Designing a nanobody against a DUF4258 protein

The target is the DUF4258 domain-containing protein from Candidatus Woesebacteria.

Target sequence: MERNYGGVIWTNHALERLNQRNITQRDAWATFQHPDQSRYAKTKGTWIFYKTYGNEKYEVVGKKNERGEWIIMTVWSRPVYGEERKAVVHVPFWLKILRKIFGVR

Starting nanobody, numbered sequentially along the chain: QVKLEESGGGLVQAGGSLRLSCAASGSTLSIYGMGWFRQAPGKEREFVADINWDDGSTYYADSVKGRFTIYRDNYKNTVYLQMNSLKPEDTAVYYCNAFDVSDANGYWGQGTQVTVSS

Modelled complex:
Amino acid sequence: MERNYGGVIWTNHALERLNQRNITQRDAWATFQHPDQSRYAKTKGTWIFYKTYGNEKYEVVGKKNERGEWIIMTVWSRPVYGEERKAVVHVPFWLKILRKIFGVR
Amino acid sequence: QVKLEESGGGLVQAGGSLRLSCAASGSTLSIYGMGWFRQAPGKEREFVADINWDDGSTYYADSVKGRFTIYRDNYKNTVYLQMNSLKPEDTAVYYCNAFDVSDANGYWGQGTQVTVSS
């Protein structure tokens, strides 16, 4: 696992969490780059990116530094249950567009 | 500038229970998560459990699932580890850990000894 990966900077803490949770750096990066949902945590000054992989939901926390570079601060995962689980579903193209616009908000 | 204070360790017979506490003080607004690690003599420090401070989700090492429960106090910066069905293999110094997103630092407590006798 690398401190510079996928065009973003990873803290030592984030890399340690990947190892503890058995999350690949590739999957955490994909959660950052292509999230199912994102939000801004105003009180902490961070962005939070979410992506569900089968039975697990990944959470990647990032913030920009003064030079506009993204820093991945930490990574989390939790099991998902029932209807939250990501099933094998064919998603129409226009729905993918709506999700992208909605997630950027 | 986060200080962590563990308590609740001690000597207990196999099959018994203990509850560990860790109180965070200082500049705690940016804490994103808190948890527990442990280290037995001659072994590497290993992850036990943690809790996400934002949404309350928890994660456990396989060796403690079903026996240990981590939870937080809603009104304090305190995390608890309820340890049930204790085994001699759980004997270790237990360390509290907190992650602060403002400075990207992990903070550690001084540790509390848990000893499980047969």
């Amino acid at each position: 696992m690398e401190r510079n990966y996928g065009g973003v900077i990873w803290t030592n803490h984030a890399l340690e969490r990947l190892n503890q949770r058995n999350i690949t750096q590739r999957d955490a990066w994909a959660t950052f780059q292509h999230p199912d949902q994102s939000r801004y945590a105003k009180t902490k000054g961070t962005w939070i990116f979410y992506k569900t992989y089968g039975n697990e939901k990944y959470e990647v926390v990032g913030k920009k530094n003064e030079r506009g570079e993204w820093i991945i601060m930490t990574v989390w995962s939790r099991p998902v249950y029932g209807e939250e689980r990501k099933a094998v579903v064919h998603v129409p193209f226009w729905l993918k567009i709506l999700r992208k616009i909605f997630g950027v908000r | 500038q986060v200080k962590l204070e563990e308590s609740g360790g001690g000597l207990v017979q196999a099959g018994g229970s203990l509850r560990l506490s860790c109180a965070a003080s200082g500049s705690t607004l940016s804490i994103y998560g808190m948890g527990w690690f442990r280290q037995a003599p001659g072994k590497e420090r290993e992850f036990v459990a943690d809790i996400n401070w934002d949404d309350g989700s928890t994660y456990y090492a396989d060796s403690v699932k079903g026996r240990f429960t981590i939870y937080r106090d809603n009104y304090k910066n305190t995390v608890y580890l309820q340890m049930n069905s204790l085994k001699p293999e759980d004997t270790a110094v237990y360390y509290c850990n907190a992650f602060d997103v403002s400075d990207a630092n992990g903070y550690w407590g001084q540790g509390t000894q848990v000893t499980v006798s047969s």

Every structure and binding outcome here is a computed prediction rather than a measurement.

Round 1. Problem: Would swapping D to S at position 55 make the binder better? Solution: Probably not; it looks worse. In CDR2, D55 sits near the like-charged target E59, yet removing that apparent repulsion leaves no reliably placed complex. The contacts do not explain the loss. The starting design remains the parent, the best so far.

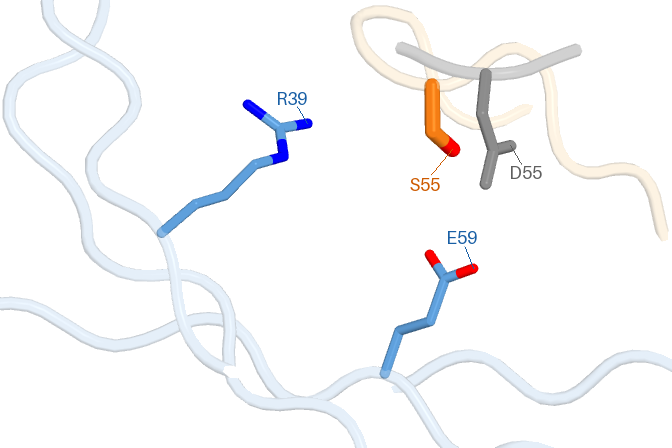
D to S at position 55, with the old side chain gray, the new one orange, and target R39 and E59 blue. Here and below, any dashes link polar atoms that lie close in one sampled model; the text goes by what most predictions agree on, which may be fewer bonds.

Round 2. Problem: Before ordering D to Y at position 50, should you expect better or worse binding than the parent's? Solution: Worse; predicted binding drops. D50 in CDR2 forms a salt bridge with target R21 and rests against target W76. The variant's placement is uncertain, but tyrosine cannot supply that charge.

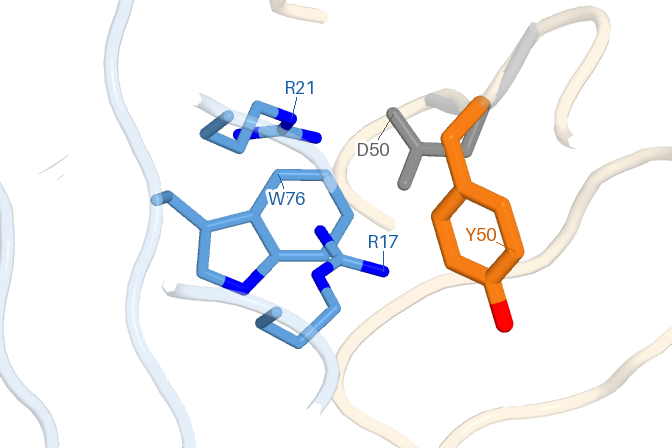
D to Y at position 50, overlaid on the parent's pose, with target R17, R21 and W76.

Round 3. Problem: Does D to Q at position 50 gain or lose affinity? Solution: It loses predicted affinity, again without a dependable pose. Glutamine is polar and smaller than tyrosine, so the two results together suggest that the negative charge facing target R21 matters.

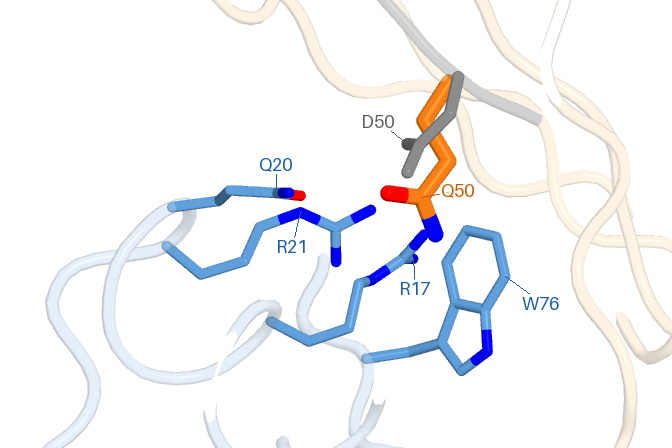
D to Q at position 50, overlaid on the parent's pose, with target R17, Q20, R21 and W76.

Round 4. Problem: Would F to Y at position 99 improve the binder? Solution: Probably not; it looks worse. F99 in CDR3 nestles against target H13, M73 and T74. The added hydroxyl may be costly to bury there, though the variant's contacts are unresolved.

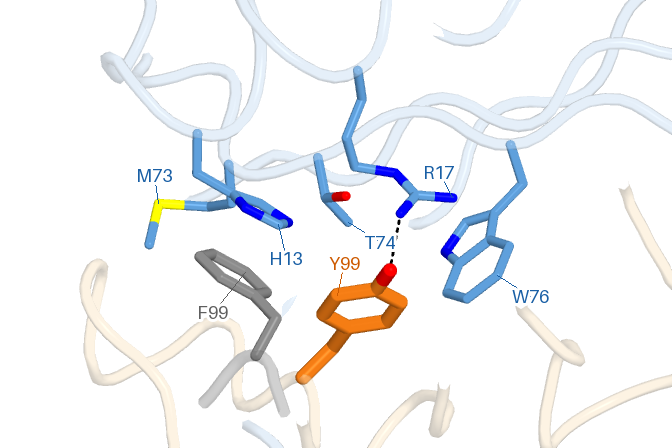
F to Y at position 99, with target H13, M73 and T74.

Round 5. Problem: If you order Y to Q at position 59, will it bind better or worse? Solution: Worse; modelled binding drops and the pose becomes uncertain. Y59 in CDR2 lies against target R21, and glutamine probably cannot replace the broad ring as a surface for arginine.

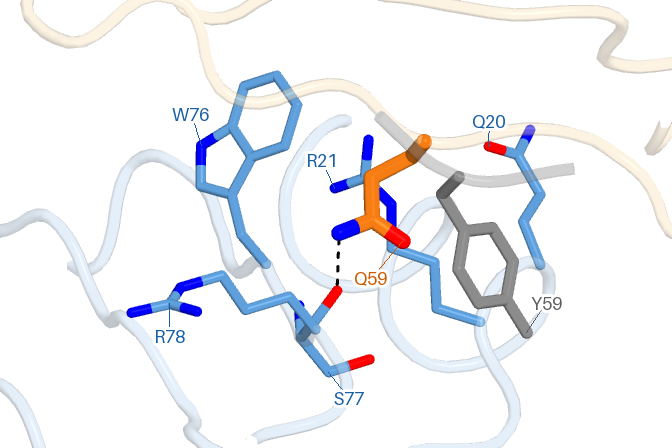
Y to Q at position 59, with target Q20 and R21.

Round 6. Problem: Does pairing D to K at position 55 with Y to H at position 59 gain or lose affinity? Solution: It loses predicted affinity. Lysine could in principle attract target E59, while histidine offers target R21 a smaller ring. No trustworthy pose emerges, and neither swap can be blamed alone.

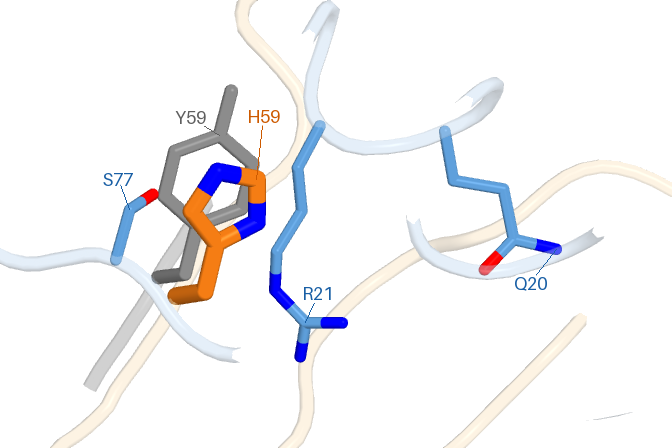
Y to H at position 59, with target Q20, R21 and S77.

Round 7. Problem: Would I to S at position 31, with Y to A at position 59, help? Solution: Probably not; it looks worse and has no settled placement. I31 in CDR1 only grazes target K44, so losing the ring against target R21 seems the likelier cause, though the swaps are not separated.

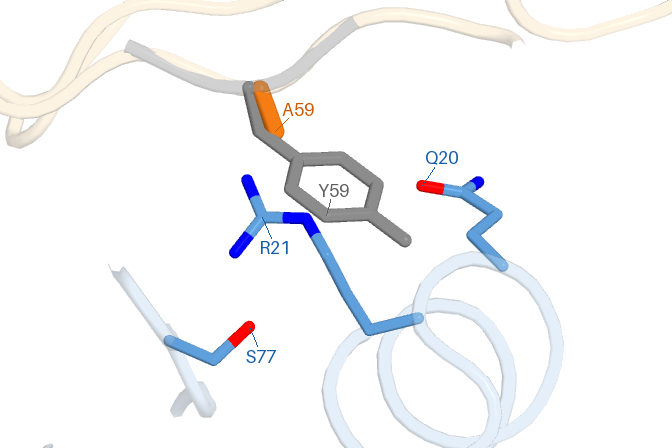
Y to A at position 59, overlaid on the parent's pose, with target Q20, R21 and S77.

Round 8. Problem: Would a variant with N to M at position 52 and Y to W at position 59 bind better or worse? Solution: Worse; computed binding drops. N52 in CDR2 hydrogen-bonds to target E59 and leans on target W76. Methionine cannot keep that bond, and tryptophan may fit poorly beside target R21. With no reliable pose, either could be responsible.

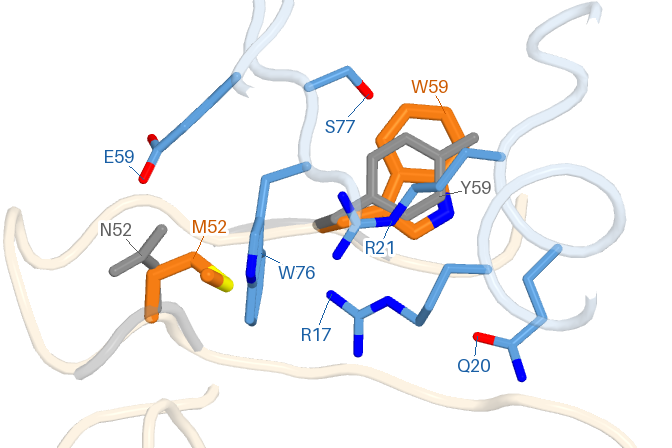
N to M at position 52 and Y to W at position 59, overlaid on the parent's pose, with target R21, E59 and W76.

Round 9. Problem: Does F to W at position 99 gain or lose affinity? Solution: It loses predicted affinity, and its placement is unclear. Both larger aromatics fare worse, suggesting that target H13, M73 and T74 leave room for little more than phenylalanine.

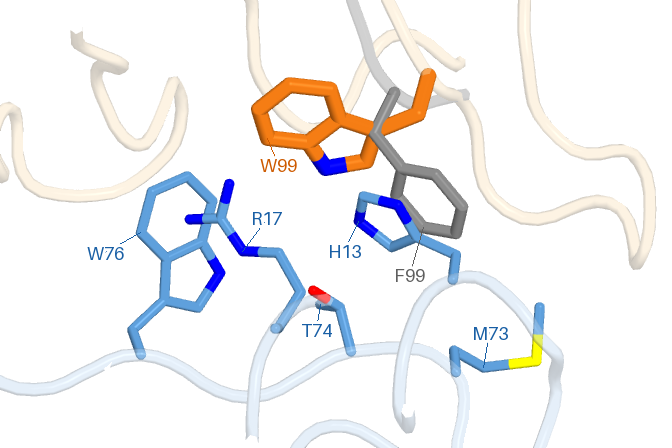
F to W at position 99, with target H13, M73 and T74.

Round 10. Problem: Would A to G at position 104 make the binder better? Solution: Probably, yes, and by a wide margin. A104 in CDR3 brushes target T11 and M73, while glycine brushes only M73. These contacts do not explain the gain; glycine's backbone freedom may let the loop settle. This variant becomes the parent.

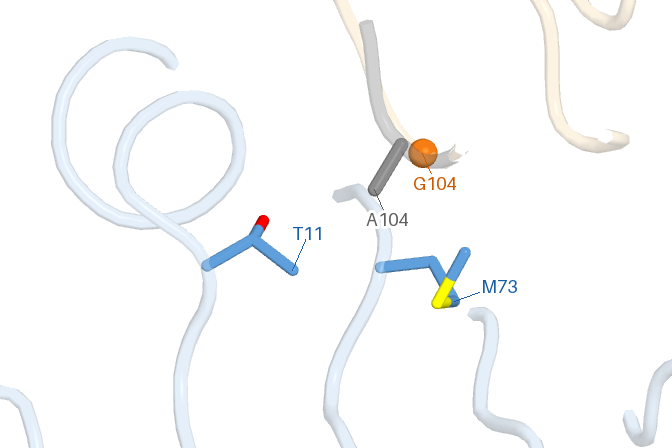
A to G at position 104, with target T11 and M73.

Round 11. Problem: If you order Y to R at position 32, should you expect better or worse binding? Solution: Far worse; predicted binding drops sharply. Y32 in CDR1 fits among target K44, I48, V61, T74 and W76 and hydrogen-bonds to target E59. Arginine gives no convincing pose, probably because this partly hydrophobic site suits a ring.

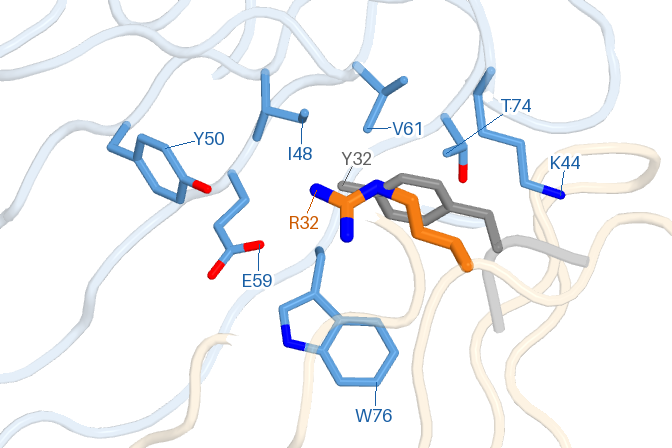
Y to R at position 32, with target K44, I48, E59, V61, T74 and W76.

Round 12. Problem: Does G to E at position 33 gain or lose affinity? Solution: It gains a great deal of predicted affinity. This CDR1 glycine hardly reaches target W76. Glutamate forms a salt bridge with target R17 and hydrogen bonds with target H13, T74 and W76, apparently filling a vacant polar site. Binder L29 and S57 gain hydrogen bonds to target K44 and R78 respectively, although binder Y32 loses its packing against target W76. The swap is kept.

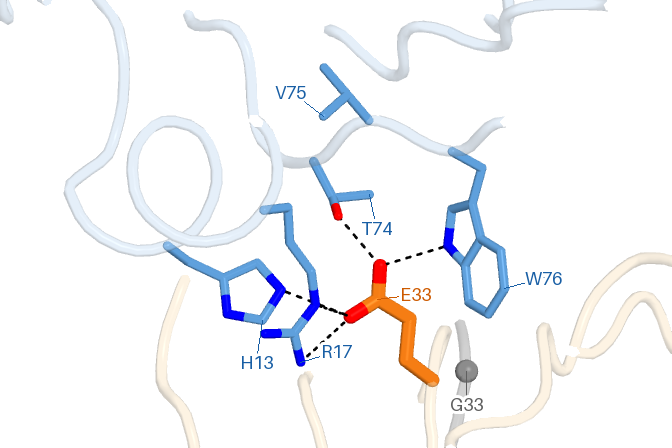
G to E at position 33, with target H13, R17, T74 and W76.

Round 13. Problem: Would Y to R at position 32 help now that the parent carries E33? Solution: Probably not; it looks worse. Arginine makes a salt bridge with target E59 but gives up the ring's packing, and binder E33 loses its hydrogen bond to target W76. The new charge pair apparently cannot repay those losses.

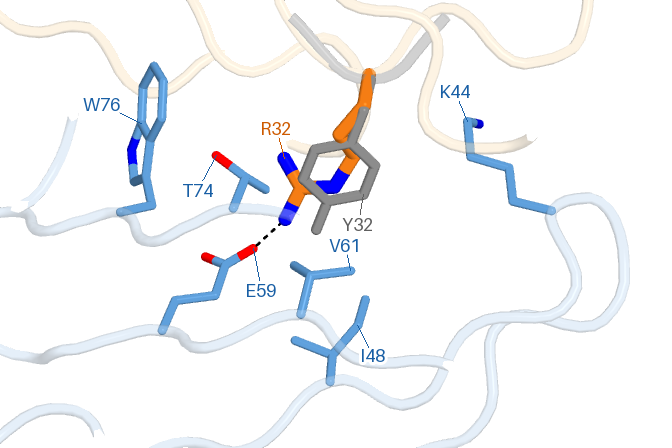
Y to R at position 32, with target K44, I48, E59, V61 and T74.

Round 14. Problem: Would a variant with S to T at position 30 and G to Q at position 106 bind better or worse? Solution: Better; predicted binding improves. In CDR1, T30 presses against target K44, which serine only skims. In CDR3, Q106 hydrogen-bonds to target H13 and E16, where glycine has no steady contact. The backbones of binder I31 and V101 also gain bonds to target K44 and K63 respectively. Both swaps carry forward, with their separate contributions unknown.

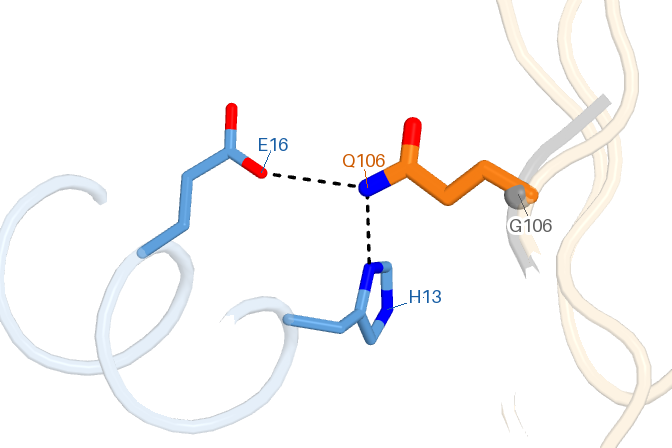
G to Q at position 106, with target H13 and E16.

Round 15. Problem: Does E to G at position 33 gain or lose affinity? Solution: It loses predicted affinity. The bonds to target H13, R17, T74 and W76 vanish, and binder residues 29 to 31 lose their hold on target K44. Binder Y32 regains target W76, apparently too little to compensate, so E33 stays.

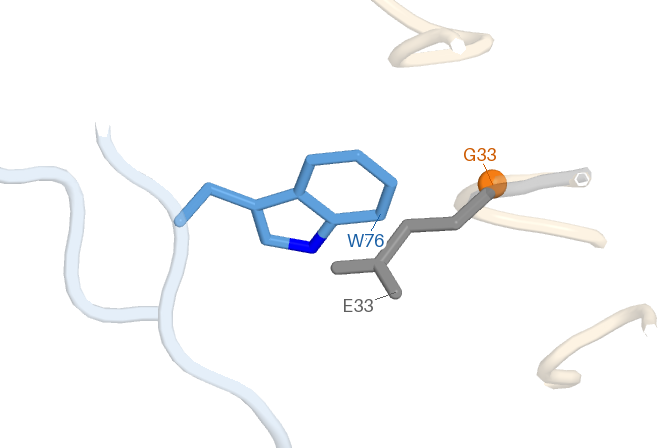
E to G at position 33, with the parent overlaid on the variant's pose beside target W76.

Round 16. Problem: Would S to D at position 102 improve the binder? Solution: Probably not; it looks unchanged. This CDR3 position keeps its backbone hydrogen bond to target K63 and adds a salt bridge to it. The cost of stripping water from the charges may cancel the benefit. The parent keeps serine.

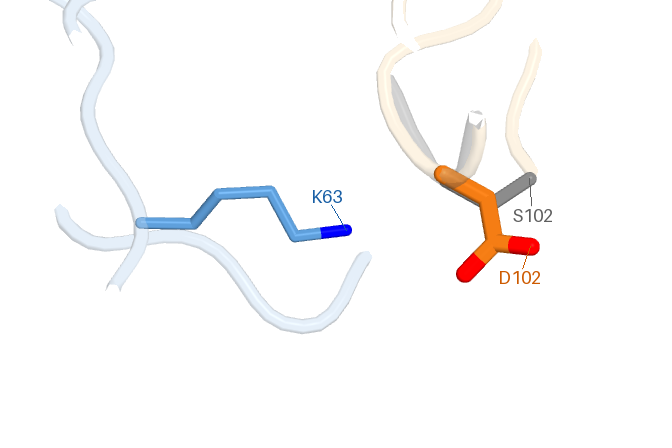
S to D at position 102, with target K63.

Round 17. Problem: If you order N to Y at position 52 with S to A at position 102, will binding be better or worse? Solution: Far worse; predicted binding falls steeply, leaving no credible pose. Alanine could still bond to target K63 through its backbone, so suspicion falls on tyrosine crowding target E59 and W76, though neither swap is tested alone.

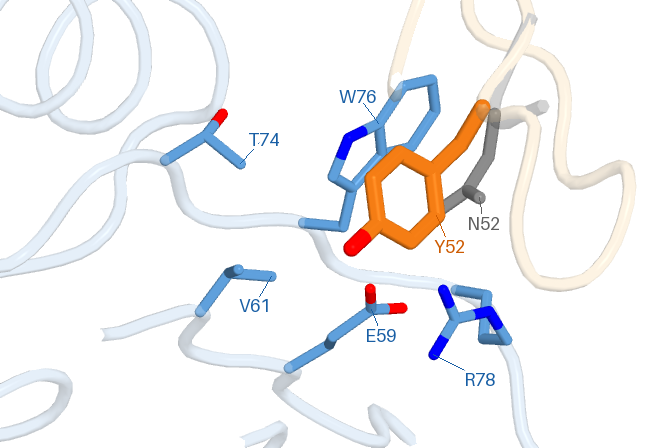
N to Y at position 52, overlaid on the parent's pose, with target E59 and W76.

The best design comes from round 14 and is predicted to bind far better than the start. It carries S to T at position 30, G to E at position 33, A to G at position 104 and G to Q at position 106.

Final sequence: QVKLEESGGGLVQAGGSLRLSCAASGSTLTIYEMGWFRQAPGKEREFVADINWDDGSTYYADSVKGRFTIYRDNYKNTVYLQMNSLKPEDTAVYYCNAFDVSDGNQYWGQGTQVTVSS

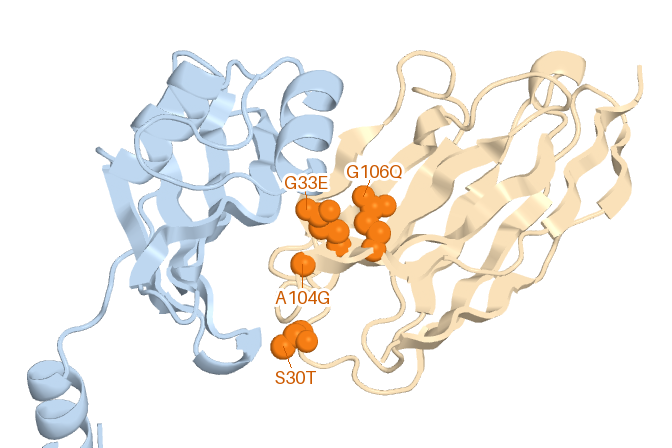
The final complex, with the target pale blue, the binder pale orange and side chains changed from the start as orange spheres.

The predictions favor acidic binder residues facing the target's arginines, notably E33 at R17 and D50 at R17 and R21. They favor closely fitted rings: Y32 against target I48 and V61, Y59 against target R21, and F99 against target H13, M73 and T74. They also favor glycine at 104, the pairing of T30 with Q106 and, more tentatively, a small polar N52 beside target E59.

They argue against enlarging binder F99, trading the ring of Y32 for a positive charge, or removing the acids at 33, 50 and 55. Binder D55 looks awkward beside target E59, yet it pairs with target R78 in the final model, so a charge is best judged by all its neighbors.